# Editing a nanobody against a Mesorhizobium DUF982 protein

The target was a DUF982 domain-containing protein from Mesorhizobium: MPMRHPADIAIYPNDLEMLQRVFIRHCTANQCSMASTMAHDTASELISLFQAGIEDEAELDLILSRRSQPFRKAG

The starting nanobody, numbered sequentially along its chain, was: QLQLVESGGGLVQAGGSMRLSCAASRNDPVIWAGWHRQAPGKQRELVAKIMVYGAYYADSVKGRFTISRDNTKNTVYLQMNSLKVEDTAVYYCAALFFLDGKTYWGQGTQVTVSS

A model of the two together, with the target as the first chain:
């Protein structure tokens, strides 16, 4: 497994496809357009989480669902 | 139909500064955006790239060039300070778009540094 320089970090095709799936599910559930702040924040967050080592599709789904919840605990 | 449009190039004296702009025709999410350049007689080279987790710079421009992004306008900037004659090149904007996984390129803007 080759060591990657930070400037050369690439998202392999299978990982990008996974990130796209999570992105599409989240944006569909929230009815967000590609031009919206939400779409840009979602894509940025997914890339950041992936680079931080959170590579599991289900975990990424969960993280996004918590951050975009329209309803919060009372108080 | 997605287009990247560079602006800000031109003629500048060595030691001077110049700011390049790159605007996308659609405000879609990107994985990275950046600048490449091609000098006469040389291969095109990456100058700077901005990603969510940071920026990369070619060794030849570190400390002199700064890349930044305005997410509200989907615009990427390259601030070029302490310009050298060796920085003379056509500068191309490029970006990898998240949803289609494709890299798009601008038509380029000429930067000429005179001594």
């Amino acid at each position: 497994m080759p060591m990657r320089h930070p400037a050369d970090i690439a998202i392999y095709p299978n990982d990008l496809e996974m990130l796209q799936r999570v992105f599409i599910r989240h944006c569909t559930a929230n009815q967000c357009s590609m031009a919206s702040t939400m779409a840009h924040d979602t894509a940025s967050e997914l890339i950041s989480l992936f680079q931080a080592g959170i590579e599991d599709e289900a975990e990424l789904d969960l993280i996004l669902s918590r951050r975009s919840q329209p309803f919060r605990k009372a108080g | 139909q997605l287009q990247l449009v560079e602006s800000g190039g031109g003629l500048v004296q060595a030691g001077g500064s110049m700011r390049l702009s790159c605007a996308a025709s659609r405000n879609d999410p990107v994985i990275w955006a950046g600048w490449h350049r091609q000098a006469p007689g040389k291969q095109r080279e990456l100058v700077a790239k901005i990603m969510v987790y940071g920026a990369y710079y070619a060794d030849s421009v570190k400390g002199r060039f700064t890349i930044s992004r305005d997410n509200t306008k989907n615009t990427v900037y390259l601030q070029m300070n302490s310009l050298k004659v060796e920085d003379t090149a056509v500068y191309y904007c490029a970006a990898l778009f998240f949803l289609d996984g494709k890299t798009y390129w601008g038509q380029g803007t000429q930067v000429t540094v005179s001594s």

All structures and binding effects here were computed, and none were measured.

## 1. N27K, P29A, V52S and F98Y

With four binder edits at once, N27K and P29A in CDR1, V52S in CDR2 and F98Y in CDR3, predicted binding came out far weaker than for the starting design, our first incumbent.

Consider what those residues had been doing. The backbone of N27 hydrogen-bonded to target H40, P29 nestled among target F23, M34, A39, H40 and A43, and V52 leaned on target S44 and I47. F98 covered target L16, L19, Q20, F23, A43 and I47, its backbone hydrogen-bonding to Q20. The variant could not be placed reliably, and we cannot blame any one edit.

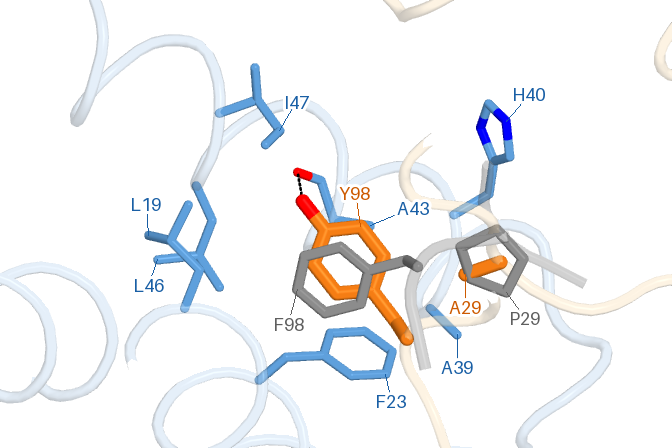
Binder edits F98Y and P29A, with old side chains gray, new ones orange, and target residues including F23, H40 and I47 blue. The close-ups each come from a single predicted structure, whose polar contacts are dashed; the discussion ignores those that don't recur across predictions.

## 2. D28N

What D28N in CDR1 did to predicted binding, relative to the incumbent, was reduce it. The aspartate had only grazed target M34 and H40, yet its neutral counterpart left the binder's placement uncertain. Such light contacts did not explain the loss.

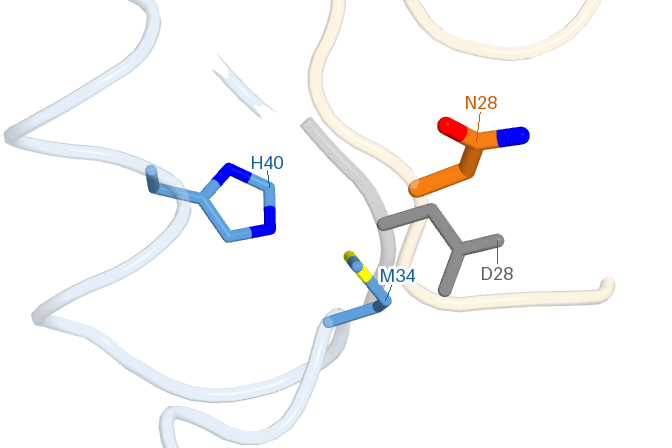
Binder edit D28N beside target M34 and H40.

## 3. F98V

In the F98V variant, modelled recognition of the target was poorer than in the incumbent. Of the ring's broad footprint, valine kept only target F23. The backbone bond to target Q20 disappeared, and binder I31 parted from target L16. Valine was probably too short for this largely hydrophobic patch.

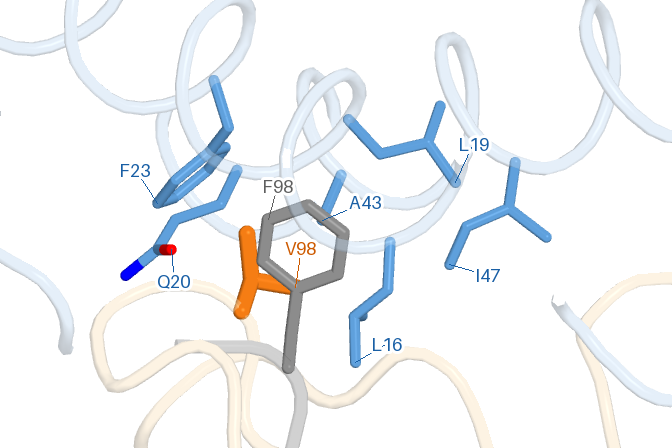
Binder edit F98V among target L16, L19, Q20, F23, A43 and I47.

## 4. F98M

Per the model, F98M probably enhanced recognition, and the variant became the incumbent. Methionine also gave up the bond to target Q20, but it reached target F23, A43 and I47. Elsewhere, binder K49 settled against target I9 and hydrogen-bonded to its backbone, while binder Y56 shifted from target A7 to I9. Binder I31 lost target L16, and binder L99 lost target F23.

Notice that position 98 now touched less of the target than it had as phenylalanine. A long, flexible side chain may have filled the heart of the patch while letting the binder seat differently.

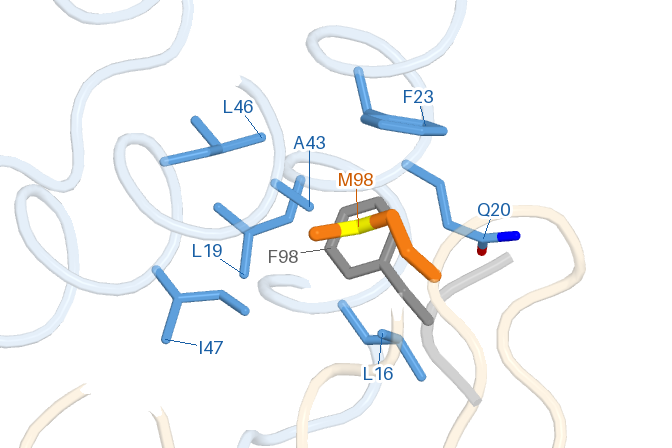
Binder edit F98M with target residues including F23, A43 and I47.

## 5. P29W

With P29W, computed binding came out far weaker than for the incumbent, which now carried M98. Proline had fitted among target F23, M34, A39, H40 and A43, whereas tryptophan yielded no dependable arrangement. Its double ring was presumably too large for that hollow.

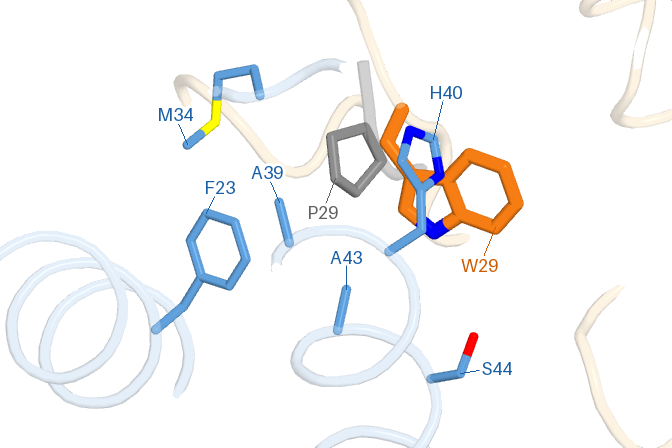
Binder edit P29W, laid onto the earlier design's pose, near target F23, M34, H40 and A43.

## 6. L96V

What L96V in CDR3 did to predicted binding was lower it relative to the incumbent. Leucine had brushed target L16, and valine made no lasting contact. The effect also reached CDR2, where binder K49 lost its hydrogen bond to target I9 and binder Y56 lost its contact with the same residue.

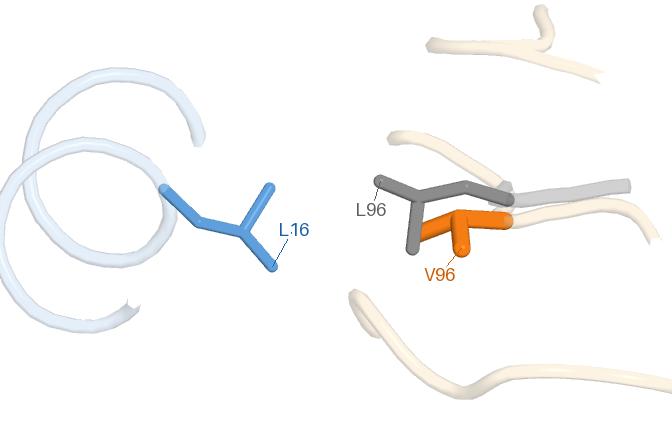
Binder edit L96V near target L16.

## 7. L96T

In the L96T variant, predicted recognition was poorer than in the incumbent. The small, polar threonine still skimmed target L16, and binder I31 regained its contact there. Once again, though, binder K49 lost its bond to the backbone of target I9.

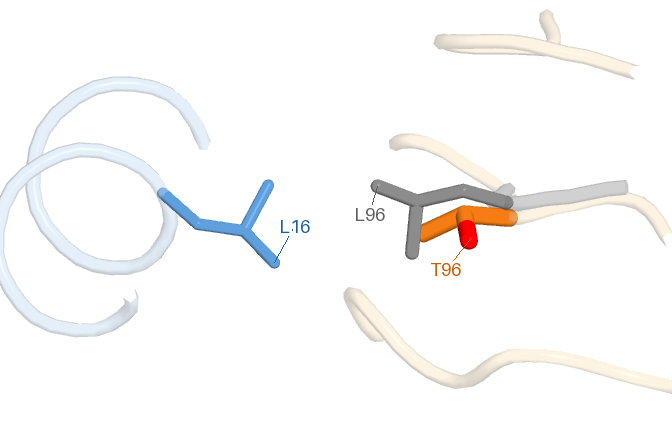
Binder edit L96T near target L16.

## 8. L96I

Per the model, L96I probably impaired recognition compared with the incumbent. Isoleucine found no stable partner. Binder I31 gained target L16 and binder M98 gained a backbone bond to target Q20, but the bond from binder K49 to target I9 vanished.

What did these three replacements share? All branch at the beta carbon, next to the backbone, whereas leucine branches farther out. Leucine's shape may therefore have helped position the binder, and L96 stayed.

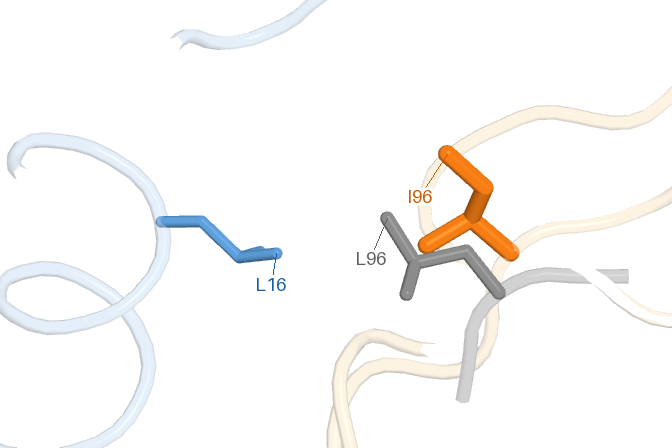
Binder edit L96I near target L16.

## 9. D28P

With D28P, predicted binding came out far weaker than for the incumbent. By now the aspartate rested against target M34, while proline made only glancing contact with M34 and H40. A new backbone bond from binder M98 to target Q20 did not compensate. A proline directly before binder P29 may have constrained CDR1 too tightly.

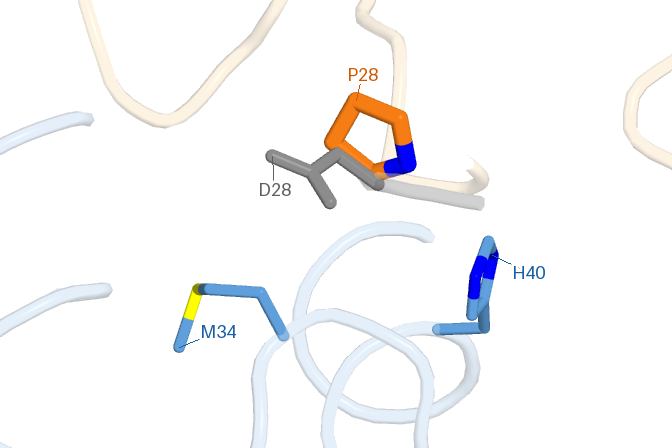
Binder edit D28P beside target M34 and H40.

## 10. D28N

What D28N did to modelled binding, this time relative to the M98 incumbent, was reduce it sharply. Asparagine only brushed target M34 and H40. Although binder M98 gained the backbone bond to target Q20, binder P29 slipped off target M34, and binder K49 no longer lay against target I9. Asparagine nearly matches aspartate in shape, so charge or hydrogen bonding may have mattered to this loop's placement.

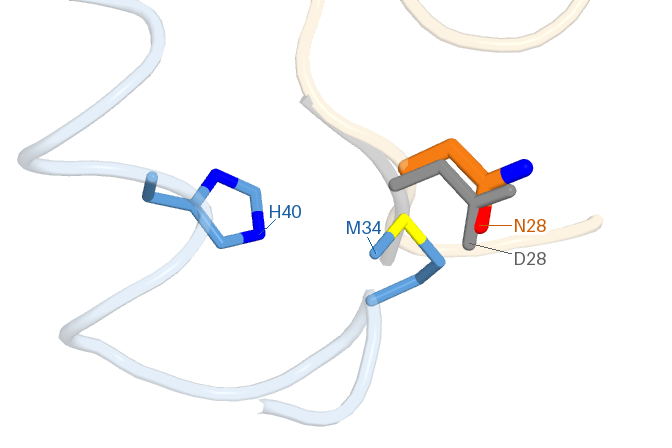
Binder edit D28N with target M34 and H40.

## 11. I31V

In the I31V variant, predicted recognition was improved over the incumbent, and V31 was carried forward with M98. This CDR1 residue met target I47 both before and after, so the contacts did not explain the gain. Perhaps a side chain one carbon smaller fitted more comfortably.

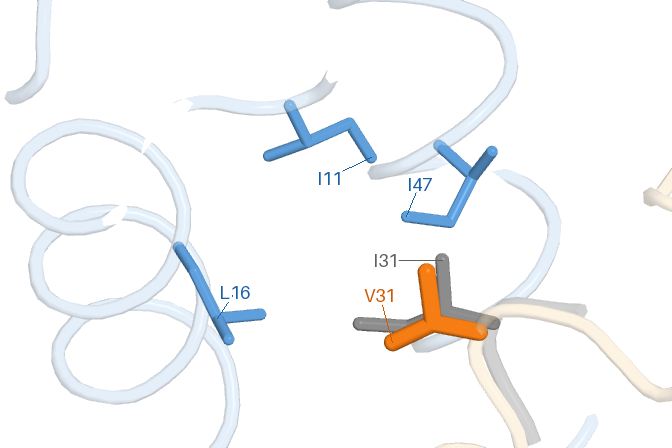
Binder edit I31V among target I11, L16 and I47.

## 12. P29L

Per the model, P29L probably impaired recognition severely relative to the incumbent. Proline's seat around target F23, M34 and H40 gave way to an uncertain placement, as it had with tryptophan and in the combination containing alanine. Hydrophobicity alone seemed insufficient, which pointed to proline's compact ring and restricted backbone.

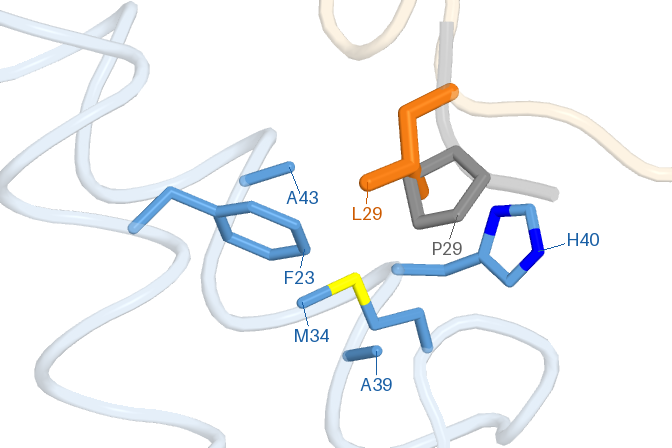
Binder edit P29L among target F23, M34, A39, H40 and A43.

## 13. Y53N

With Y53N in CDR2, computed binding came out about equal to the incumbent's. Asparagine kept tyrosine's contact with target Q51 and added a hydrogen bond to it, while binder Y56 picked up target P6. A new hydrogen bond often just replaces one to water, which may explain the tie. Binder Y53 stayed.

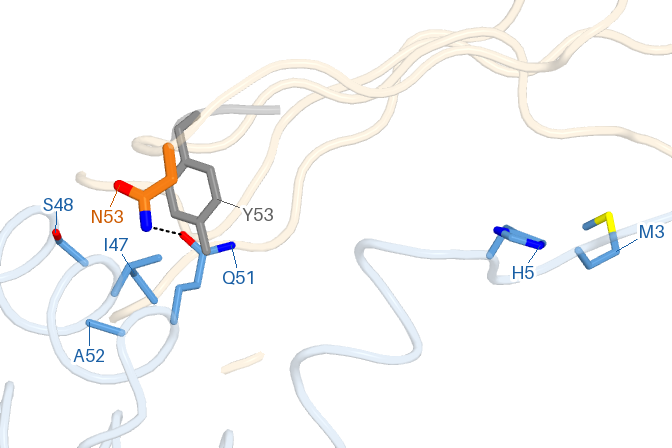
Binder edit Y53N with target residues including I47, S48 and Q51.

## 14. D28F

What D28F did to predicted binding was weaken it relative to the incumbent. Phenylalanine lay against target M34 as aspartate had, but binder P29 lost that contact, possibly displaced by the ring. The gains in CDR2 were not enough: binder M51 met target I47 and Q51, and binder Y53 made a backbone bond to target Q51.

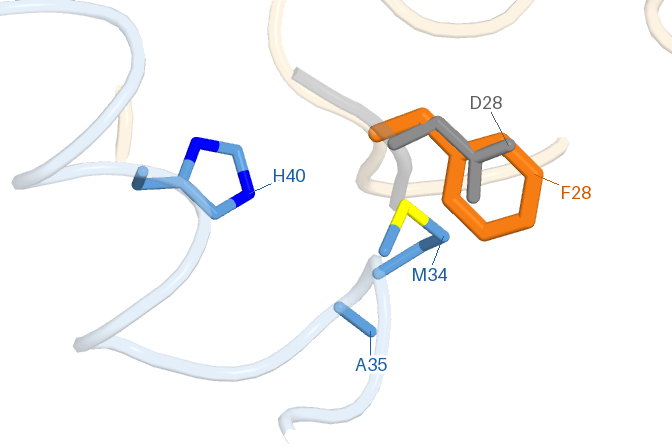
Binder edit D28F beside target M34, A35 and H40.

## 15. G101L

In the G101L variant, modelled recognition was improved over the incumbent, so L101 joined V31 and M98. At this CDR3 position, glycine had scarcely reached target L16 and Q20. Leucine lay across target L16, E17 and Q20, and binder V31 also gained target L16. The likely benefit was a nonpolar side chain covering helix surface that glycine had left open.

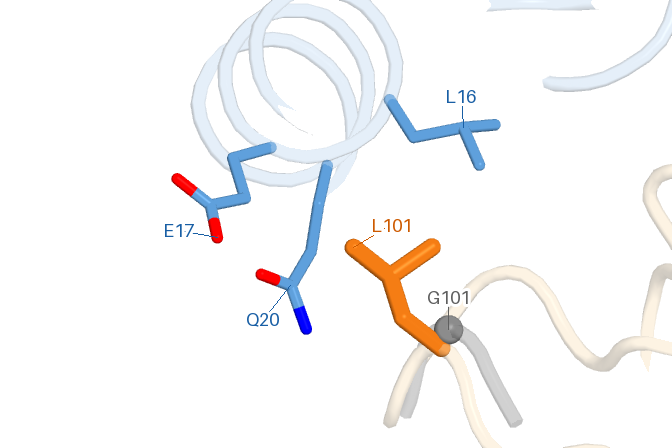
Binder edit G101L against target L16, E17 and Q20.

## 16. Y56I

Per the model, Y56I in CDR2 probably left recognition intact, and the incumbent stood. Tyrosine's contact with target I9 was traded for a faint one with target A7, suggesting that the ring had contributed little.

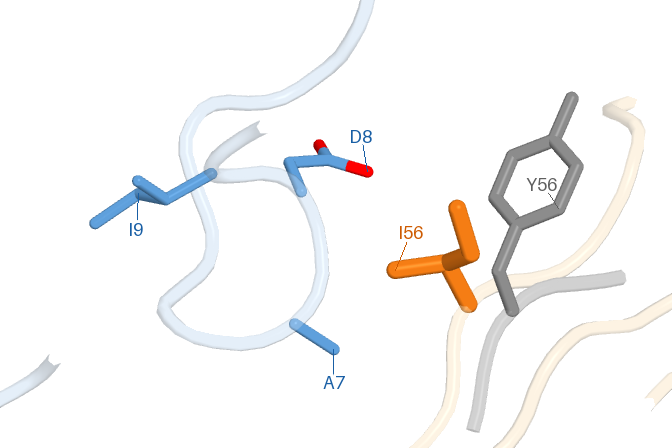
Binder edit Y56I beside target A7, D8 and I9.

## 17. D28K

With D28K, predicted binding came out far weaker than for the incumbent. Lysine left target M34 and only grazed target H40. Binder P29 also lost target M34, and binder Y53 lost target I47, despite new interactions from binder M51 and Y53 to target Q51. A long, positive side chain in place of a short, negative one may have unsettled CDR1.

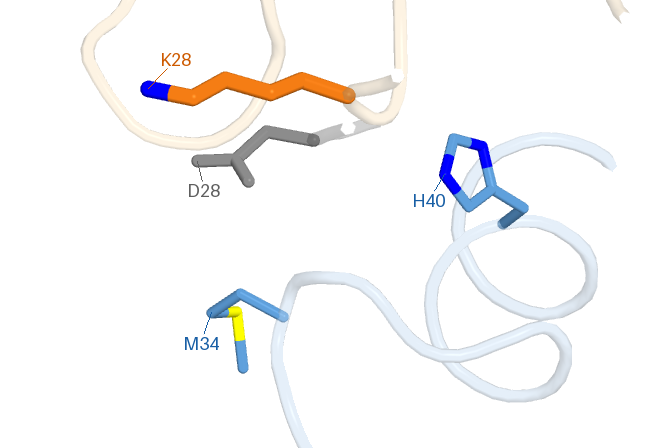
Binder edit D28K beside target M34 and H40.

## 18. D28S, V52A, G54T and Y56I

What D28S, V52A, G54T and Y56I together did to predicted binding, relative to the incumbent, was improve it, and all four were kept.

In the binder's CDR2, A52 retained target S44 and I47 and added S48. T54 brushed target Q51, where glycine had made no lasting contact, and position 56 moved from target I9 to A7. Binder M51 gained target I47 as binder Y53 lost it.

In CDR1, S28 traded aspartate's hold on target M34 for light contact with M34 and H40. Binder N27 gained target A35 and replaced its backbone bond to target H40 with another hydrogen bond to that residue, while binder P29 lost target A43.

The smaller alanine may have let CDR2 approach the helix more closely, but this step could not assign credit. Serine at 28 may have helped or merely been tolerated.

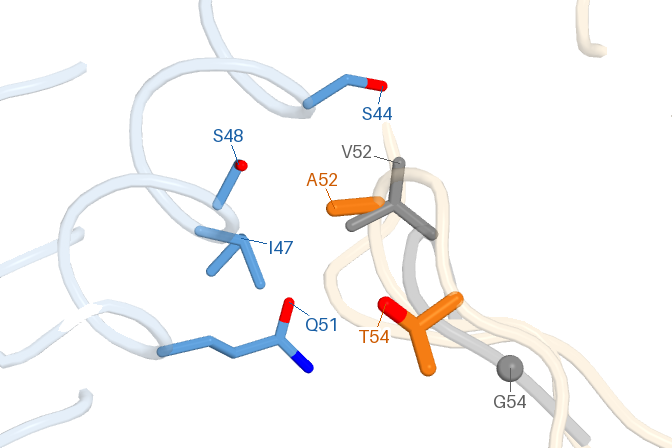
Binder edits V52A and G54T with target S44, I47, S48 and Q51.

## What this target wants from a binder

The best design carried D28S, I31V, V52A, G54T, Y56I, F98M and G101L. Its interface was modelled with confidence, and its predicted binding was far better than the starting design's.

Its sequence was: QLQLVESGGGLVQAGGSMRLSCAASRNSPVVWAGWHRQAPGKQRELVAKIMAYTAIYADSVKGRFTISRDNTKNTVYLQMNSLKVEDTAVYYCAALFMLDLKTYWGQGTQVTVSS

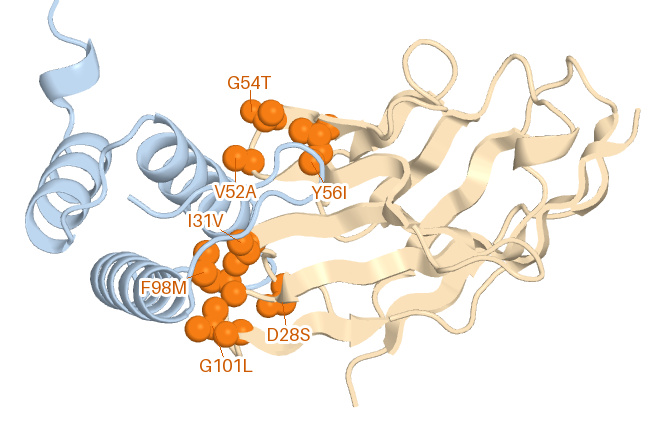
The whole final complex, with the target pale blue, the binder pale orange, and side chains that differ from the start as orange spheres.

So what should we take away? The predictions favored well-fitted nonpolar side chains against the target's helices: flexible M98 over target F23, A43 and I47, compact V31 between target L16 and I47, and L101 along target L16, E17 and Q20. They favored proline at 29, seated among target F23, M34, A39 and H40. Binder L99, M51 and A52 extended this surface, though none was tested alone.

Polar contacts completed the final model. Binder N27 bonded to target H40, binder Y53 to target E45, and the backbones of binder M98 and L99 to target Q20, while binder K49 formed a salt bridge with target D8. Binder positions 53 and 56 each tolerated losing a tyrosine.

The predictions argued against replacing binder P29, shortening position 98 to valine, or putting a beta-branched residue in place of L96. At binder position 28 they favored aspartate, or serine with its accompanying edits, and disfavored asparagine, proline, phenylalanine and lysine, even though that position made little direct contact with the target.